The target is a TfoX N-terminal domain-containing protein from Bacteroidota, possibly just one domain of it, and the starting design is a helical minibinder of 92 residues.

Target sequence: MTAAETQFDAMAQALEGAEDVTRGKLFGHPSLQVKGKAFALRYHDELVFKLGRSRVDDLLATHPEAVRFDPSGKGRAMKDWLHVPLSLGVDWLAWAESARKFVHDHA

Starting design: MSLEEKERELLRELRREAKEVGDAVEVFEKYYEKVMKMAESVKGLSILVQFLKLIDKALEKVKDEKKREILEDMAEAVLNLQDKIEEGDSNQ

A model of the two together, with the target as the first chain:
């Protein structure tokens, strides 16, 4: 298993105990979902979180390795989604919970 | 038929046709504009959630990279339309 697979599984196990969190797919990649909407994604060997534009902008300013998620690679990066390498070494569960709350509150 | 019933029927037709053909992408291309126009017209977040699930289910079976790219572009467009509708609702 890659580091991203291991970390994604850890987030899934921790959050699936929550009342409305399920596993699913987005762009054919494993996702965590709330109310049927994805809030976190394992994208190849990296992680993606839907944190909302304001939070994404703040995190881009302080984490130079992070980028906006651009699933097509065609310059249509999605404003609410942050794409991060595992080397960033942050509290992944805290970020996953923040993403869950953002999507839940907007659903 | 109500608008809600029309939405469900459209996705049911898509699902049925996708099961019957070997190339699901052609079916998704056939229904894509109708689904997106209907969802935008009635601000149908539920139809978009269901459509996205069908796209991701097709991605489990489709192996051709160009066909996968078509489905991935549709999924991106669905997510963008979801966000547009949700942002419009918050402006009241």

The binder rests its third and fourth helices against the target. Binder Leu52, Leu59, Ala75 and Leu79 together cover a patch formed by target Leu26, Phe27, Gly28 and Met78, while binder Asp56 hydrogen-bonds to the backbone of target Phe27 and Gly28. Acidic side chains along helix 4 form salt bridges with target Lys37, Lys50, Lys74, Arg76 and Lys79.

All structures and binding outcomes here are predictions, with no affinity experiment behind them. Every replacement is in the binder, and each mutant is built on and compared with the reference, the best design so far.

Problem: How does a mutant with aspartate 56 to methionine, glutamate 76 to aspartate and glutamate 87 to aspartate fare?

Solution: It underperforms badly in silico, with no reliable pose. Methionine cannot reproduce the carboxylate's hydrogen bonds to the target backbone, and the shorter acids may miss target Arg76 and Lys79. The three effects cannot be separated here.

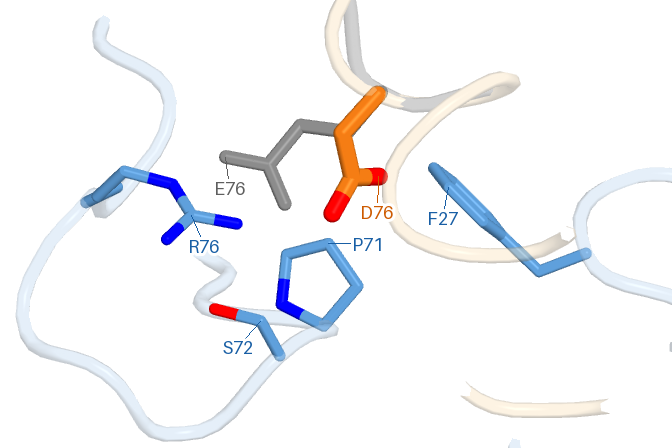
Glutamate 76 to aspartate, overlaid on the earlier pose near target Phe27, Ser72 and Arg76, with the old side chain gray, the new one orange and target residues blue. Only one of the repeated predictions is pictured each time, with dashes for its possible hydrogen bonds; some don't hold up in repeat predictions, and the text doesn't count them.

Problem: What follows from aspartate 56 to tyrosine?

Solution: The mutant underperforms by a wide margin in silico. Its position on the target becomes uncertain, probably because a bulky ring cannot stand in for a carboxylate at the backbone of target Phe27 and Gly28.

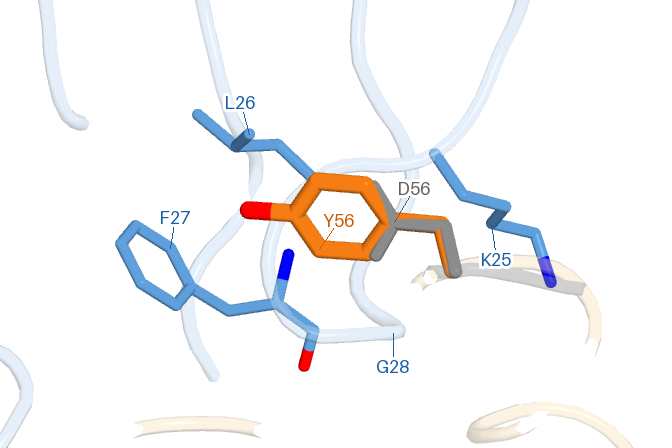
Aspartate 56 to tyrosine, overlaid on the earlier pose beside target Lys25 through Gly28.

Problem: What does glutamate 76 to aspartate do alone?

Solution: In silico it underperforms severely, and no dependable pose emerges. Glutamate lies against target Phe27 and pairs with target Arg76. With one methylene fewer, the charge may be stranded near the ring, short of its partner.

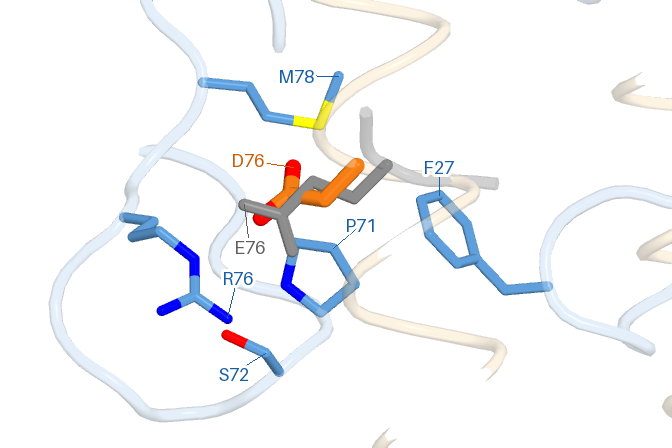
Glutamate 76 to aspartate, with target Phe27, Ser72, Arg76 and Met78.

Problem: How does alanine 75 to glycine compare?

Solution: This mutant falls far below the reference in silico. Alanine's methyl group rests on target Phe27, which glycine hardly reaches, and binder Glu76 also leaves the ring. New hydrogen bonds from binder Lys53 evidently do not compensate. Glycine may also weaken the helix.

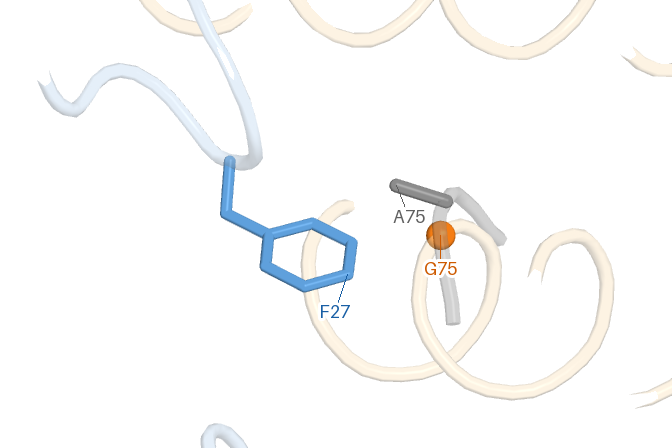
Alanine 75 to glycine, beside target Phe27.

Problem: What is the effect of glutamate 72 to isoleucine?

Solution: The mutant outperforms in silico and becomes the reference. Where glutamate only grazes target Phe27, isoleucine packs against both that ring and target Ser72, plausibly extending the nonpolar contact. Binder Glu76 trades its own Phe27 contact for a hydrogen bond to target Ser72, though it also nears the like charge of target Asp70.

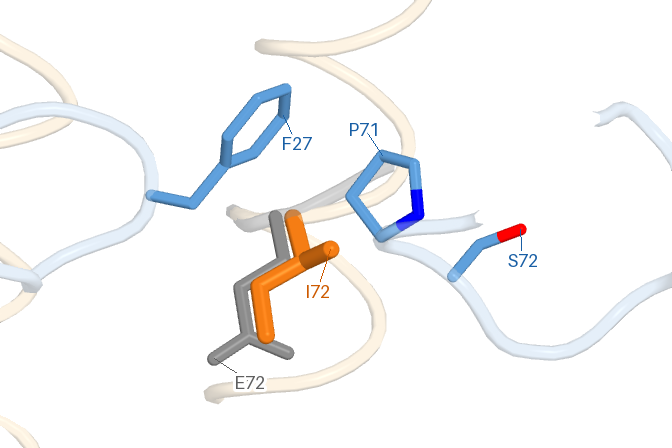
Glutamate 72 to isoleucine, with target Phe27, Pro71 and Ser72.

Problem: What happens with aspartate 56 to phenylalanine?

Solution: It underperforms heavily in silico, without a credible pose. As with tyrosine, the likely cause is that an aromatic ring cannot supply the hydrogen bonds to the backbone of target Phe27 and Gly28.

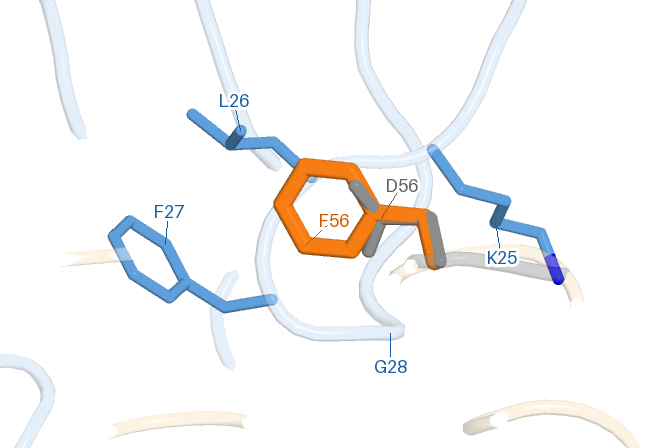
Aspartate 56 to phenylalanine, overlaid on the earlier pose beside target Lys25 through Gly28.

Problem: How do lysine 53 to arginine, glutamate 60 to lysine and glutamate 69 to lysine fare together?

Solution: They underperform in silico. Position 53 gives up a hydrogen bond to target Gln33, position 60 loses its faint touch on target Lys25, and position 69 loses its salt bridge to target Lys74. Added positive charge probably suits this lysine-rich surface poorly.

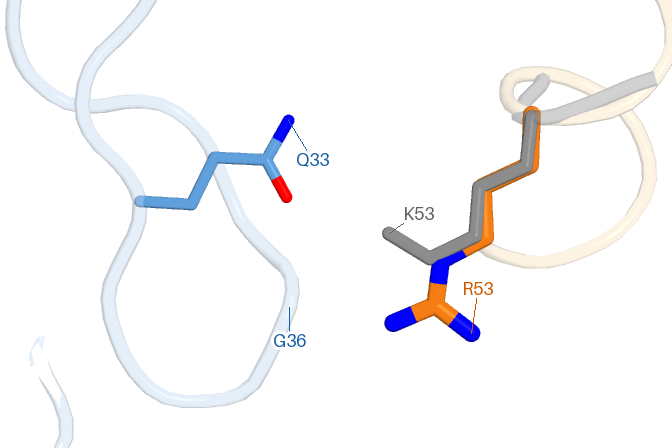
Lysine 53 to arginine, with target Gln33 and Gly36.

Problem: What comes of valine 49 to isoleucine, aspartate 56 to glutamate and glycine 88 to alanine?

Solution: The combination outperforms in silico, and all three replacements enter the reference. Isoleucine packs on target Lys37, whereas valine in the preceding reference just brushes target Gly36. Glutamate keeps the backbone hydrogen bonds and adds packing on target Phe27, a contact binder Glu76 also regains. Alanine has no lasting target contact but may steady the helix. No one replacement can be credited.

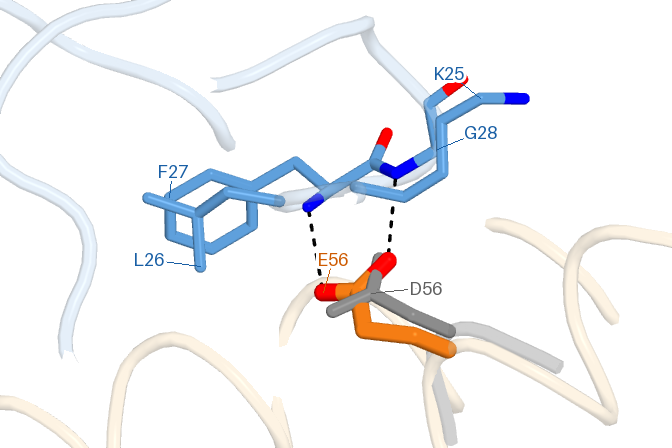
Aspartate 56 to glutamate, with target Lys25, Leu26, Phe27 and Gly28.

Problem: Where does a mutant with isoleucine 49 to leucine, leucine 59 to lysine and glutamate 86 to leucine stand?

Solution: It greatly underperforms in silico. Target Lys37 loses both its packing partner at binder position 49 and its salt bridge from position 86. Lysine 59 keeps contact with target Phe27 but not Gly28, and brings charge to a nonpolar patch. Any of these could contribute.

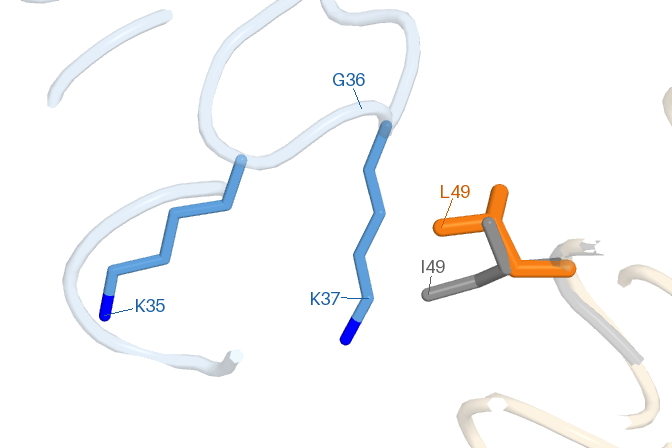
Isoleucine 49 to leucine, with target Lys35, Gly36 and Lys37.

Problem: What does asparagine 80 to leucine change?

Solution: In silico, the mutant underperforms. Leucine packs on target Met78, which asparagine scarcely meets, but binder Glu69 parts from target Lys74 and binder Ile72 from target Phe27. The local gain seems to cost contacts further along the helix.

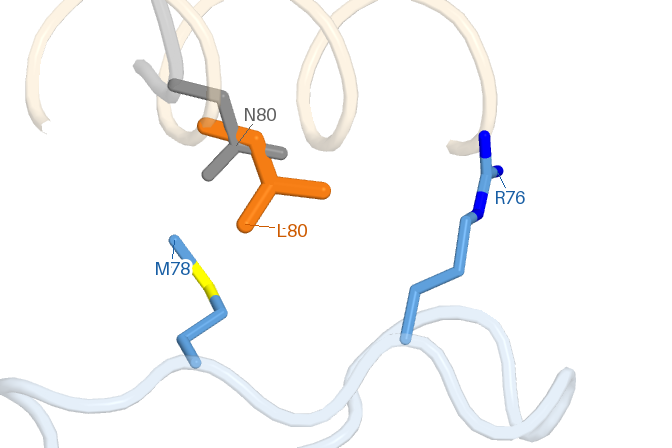
Asparagine 80 to leucine, with target Arg76 and Met78.

Problem: How do leucine 59 to threonine, alanine 75 to tyrosine and glutamate 76 to aspartate perform?

Solution: They underperform drastically in silico, leaving the pose unresolved. All three original side chains touch target Phe27. Threonine offers less nonpolar surface and tyrosine may crowd the ring, but the aspartate, already damaging alone, could be explanation enough.

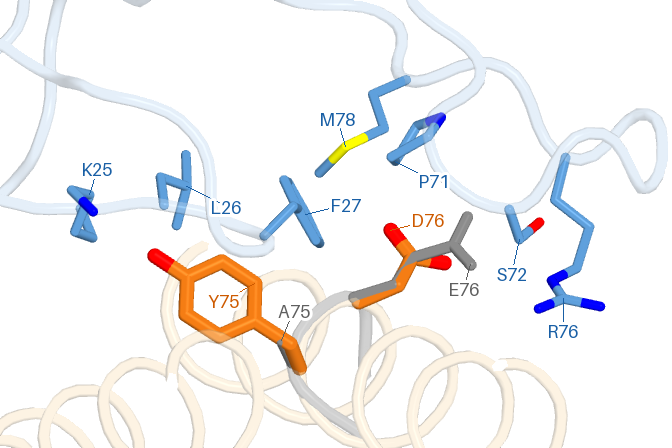
Glutamate 76 to aspartate and alanine 75 to tyrosine, overlaid on the earlier pose near target Leu26, Phe27 and Arg76.

Problem: What results from glutamate 60 to aspartate, glutamate 69 to lysine and glutamate 76 to alanine?

Solution: The reference outperforms this mutant in silico. Aspartate 60 gains a salt bridge to target Lys25, but binder positions 69 and 73 lose theirs to target Lys74, and position 76 loses its bridge to target Arg76. Alanine still touches target Phe27 and a pose survives, suggesting that a misplaced charge here is worse than none.

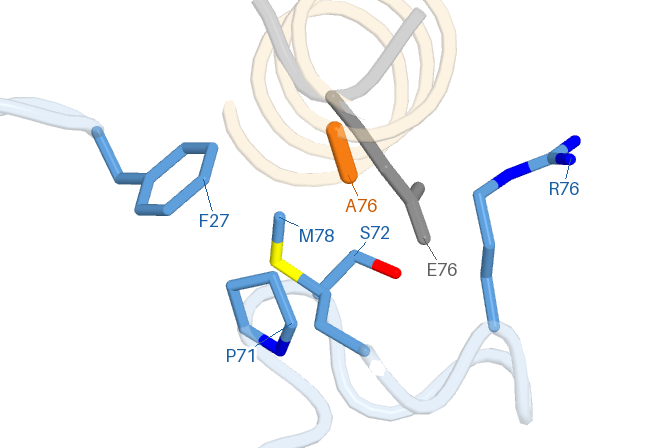
Glutamate 76 to alanine, with target Phe27, Ser72 and Arg76.

Problem: What happens on returning isoleucine 72 to glutamate?

Solution: The reversal underperforms in silico. Glutamate still lies on target Phe27 but no longer packs on target Ser72, and binder Glu76 loses its hydrogen bond to that serine. This supports a nonpolar side chain at position 72.

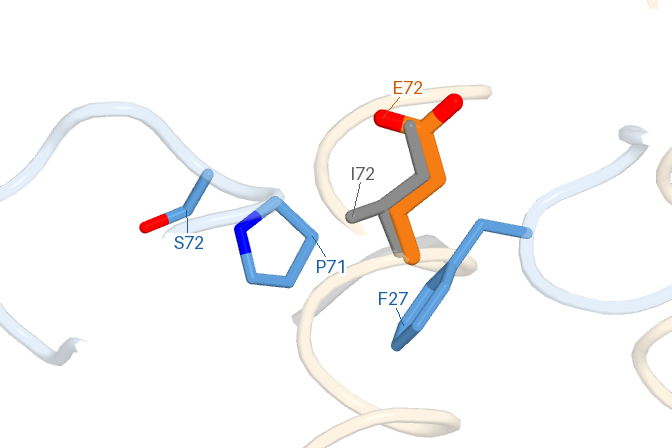
Isoleucine 72 to glutamate, with target Phe27, Pro71 and Ser72.

Problem: How does a mutant with leucine 52 to glutamate, glutamate 56 to leucine and glutamate 69 to glutamine compare?

Solution: In silico it underperforms by a long way, with no trustworthy placement. The replacements put charge where the binder meets target Leu26, remove the carboxylate that holds the target backbone, and neutralize a partner of target Lys74. Their separate costs are unknown.

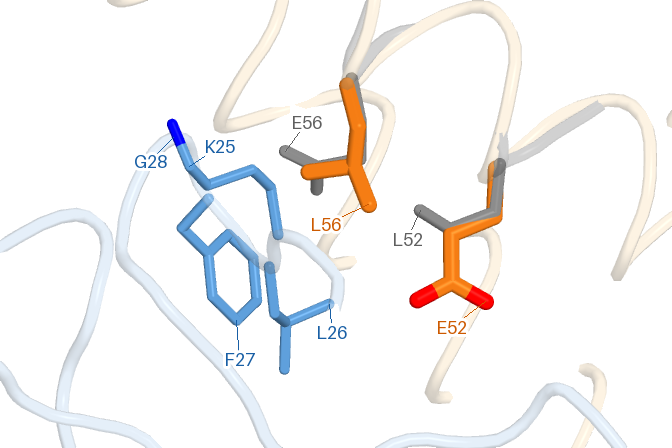
Glutamate 56 to leucine and leucine 52 to glutamate, overlaid on the earlier pose beside target Lys25 through Gly28.

Problem: What do leucine 52 to phenylalanine, glutamate 76 to valine and glutamate 86 to leucine do together?

Solution: The trio underperforms in silico. Phenylalanine stays on target Leu26, and valine packs against target Phe27, Pro71, Arg76 and Met78. However, these positions no longer form salt bridges to target Arg76 and Lys37, and binder Glu56 loses its hydrogen bond to target Gly28. Extra packing apparently cannot repay the polar losses.

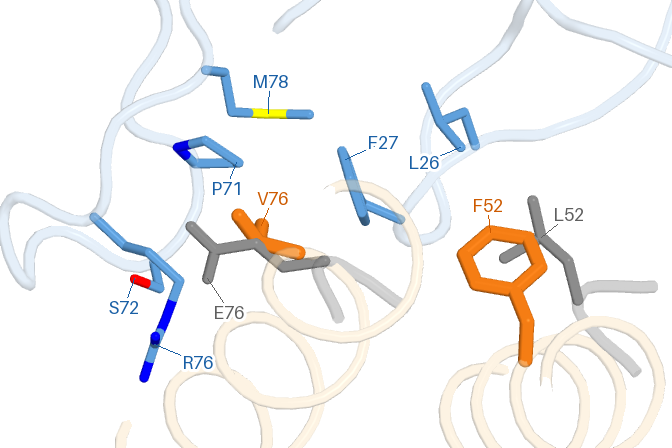
Glutamate 76 to valine and leucine 52 to phenylalanine, with target Leu26, Phe27, Pro71, Arg76 and Met78.

Problem: What is the outcome of leucine 79 to phenylalanine?

Solution: The mutant underperforms sharply in silico. The ring keeps leucine's contacts with target Leu26, Phe27 and Met78 and also reaches target Trp81. Yet binder Ile49 and Leu52 lose their packing and binder Glu69 its salt bridge, as though the added bulk pries the surfaces apart.

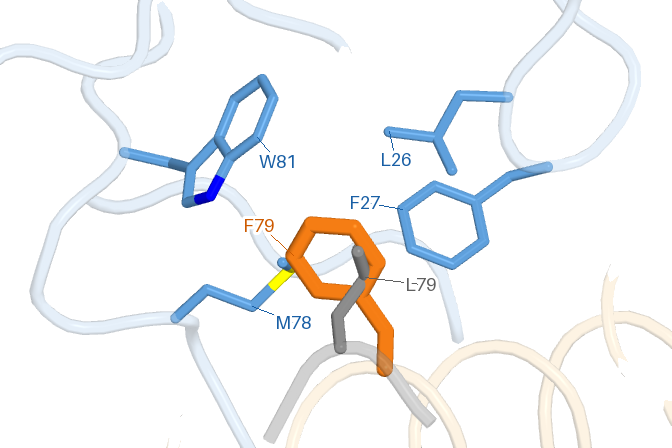
Leucine 79 to phenylalanine, with target Leu26, Phe27, Met78 and Trp81.

Problem: How do aspartate 73 to glutamate, leucine 79 to glycine and glutamate 86 to methionine fare?

Solution: They severely underperform in silico, and no convincing complex forms. Glycine would leave a hollow over target Leu26, Phe27 and Met78, methionine cannot form a salt bridge with target Lys37, and the longer acid may fit differently between target Lys74 and Arg76. The hollow is a plausible cause but is not tested alone.

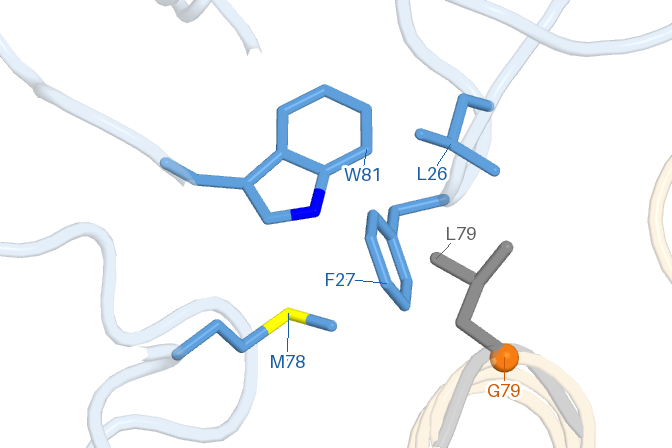
Leucine 79 to glycine, overlaid on the earlier pose near target Leu26, Phe27, Met78 and Trp81.

Problem: What follows from glutamate 56 to leucine, leucine 59 to methionine and glutamate 69 to tyrosine?

Solution: The reference far outperforms this mutant in silico. The pose is indeterminate, as in every mutant lacking an acid at position 56. Altered packing on target Phe27 and the removal of a charged partner for target Lys74 may add to the damage.

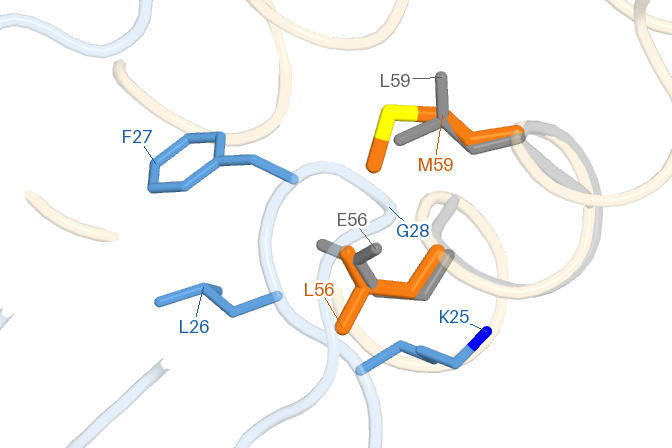
Glutamate 56 to leucine and leucine 59 to methionine, overlaid on the earlier pose beside target Lys25 through Gly28.

Problem: How does a mutant with glutamate 56 to aspartate, glutamate 69 to lysine and isoleucine 72 to glutamate perform?

Solution: It underperforms by a large margin in silico. Aspartate keeps the backbone hydrogen bonds, but positions 56 and 72 both give up packing on target Phe27, and lysine 69 faces the like charge of target Lys74. The drop exceeds that from reverting position 72 alone, so the other replacements probably contribute.

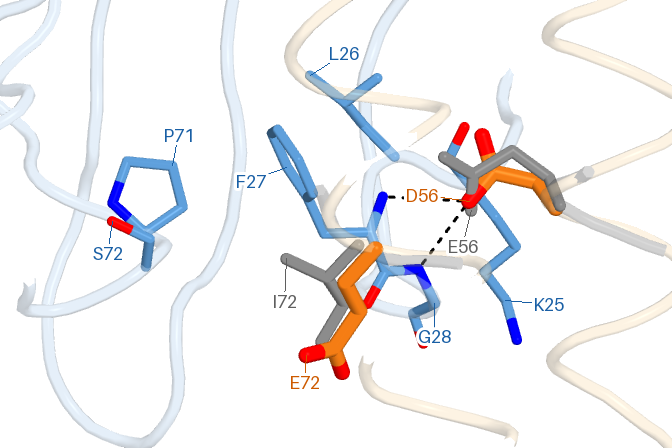
Glutamate 56 to aspartate and isoleucine 72 to glutamate, with target Lys25 through Gly28, Pro71 and Ser72.

The best design overall carries valine 49 to isoleucine, aspartate 56 to glutamate, glutamate 72 to isoleucine and glycine 88 to alanine. It outperforms the starting design in silico, and its interface is predicted with confidence.

Final design: MSLEEKERELLRELRREAKEVGDAVEVFEKYYEKVMKMAESVKGLSILIQFLKLIEKALEKVKDEKKREILIDMAEAVLNLQDKIEEADSNQ

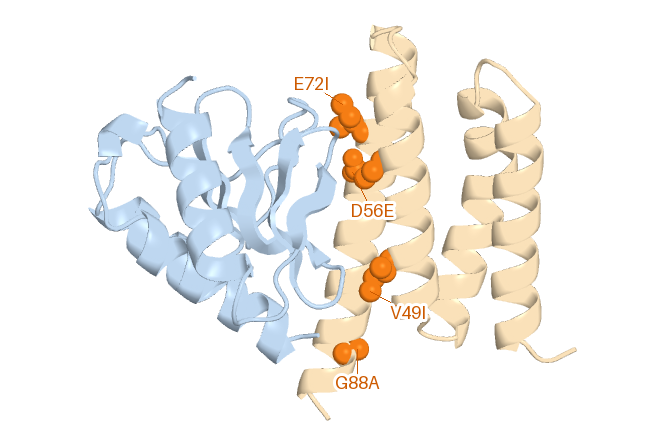
The whole final complex, with the target pale blue, the binder pale orange and the side chains that differ from the start as orange spheres.

For this target, the predictions favor a close nonpolar fit around its Leu26, Phe27 and Met78, supplied by binder leucines at 52, 59 and 79, isoleucine at 72 and alanine at 75. They favor an acid at binder position 56 to hold the backbone of target Phe27 and Gly28, and glutamate at 76 to reach target Arg76. At the rim, the best design pairs acids at 69, 73, 83, 86 and 87 with the target's basic residues and rests Ile49 on target Lys37, although none of these positions is tested alone.

The predictions disfavor aromatic or other nonpolar side chains at binder position 56, glycine at 75, aspartate at 76, phenylalanine at 79 and leucine at 80. Combinations with lysine at 69 or without the acid at 86 also fare poorly. A new contact appears worthwhile only when the existing fit and charge pairing largely survive it.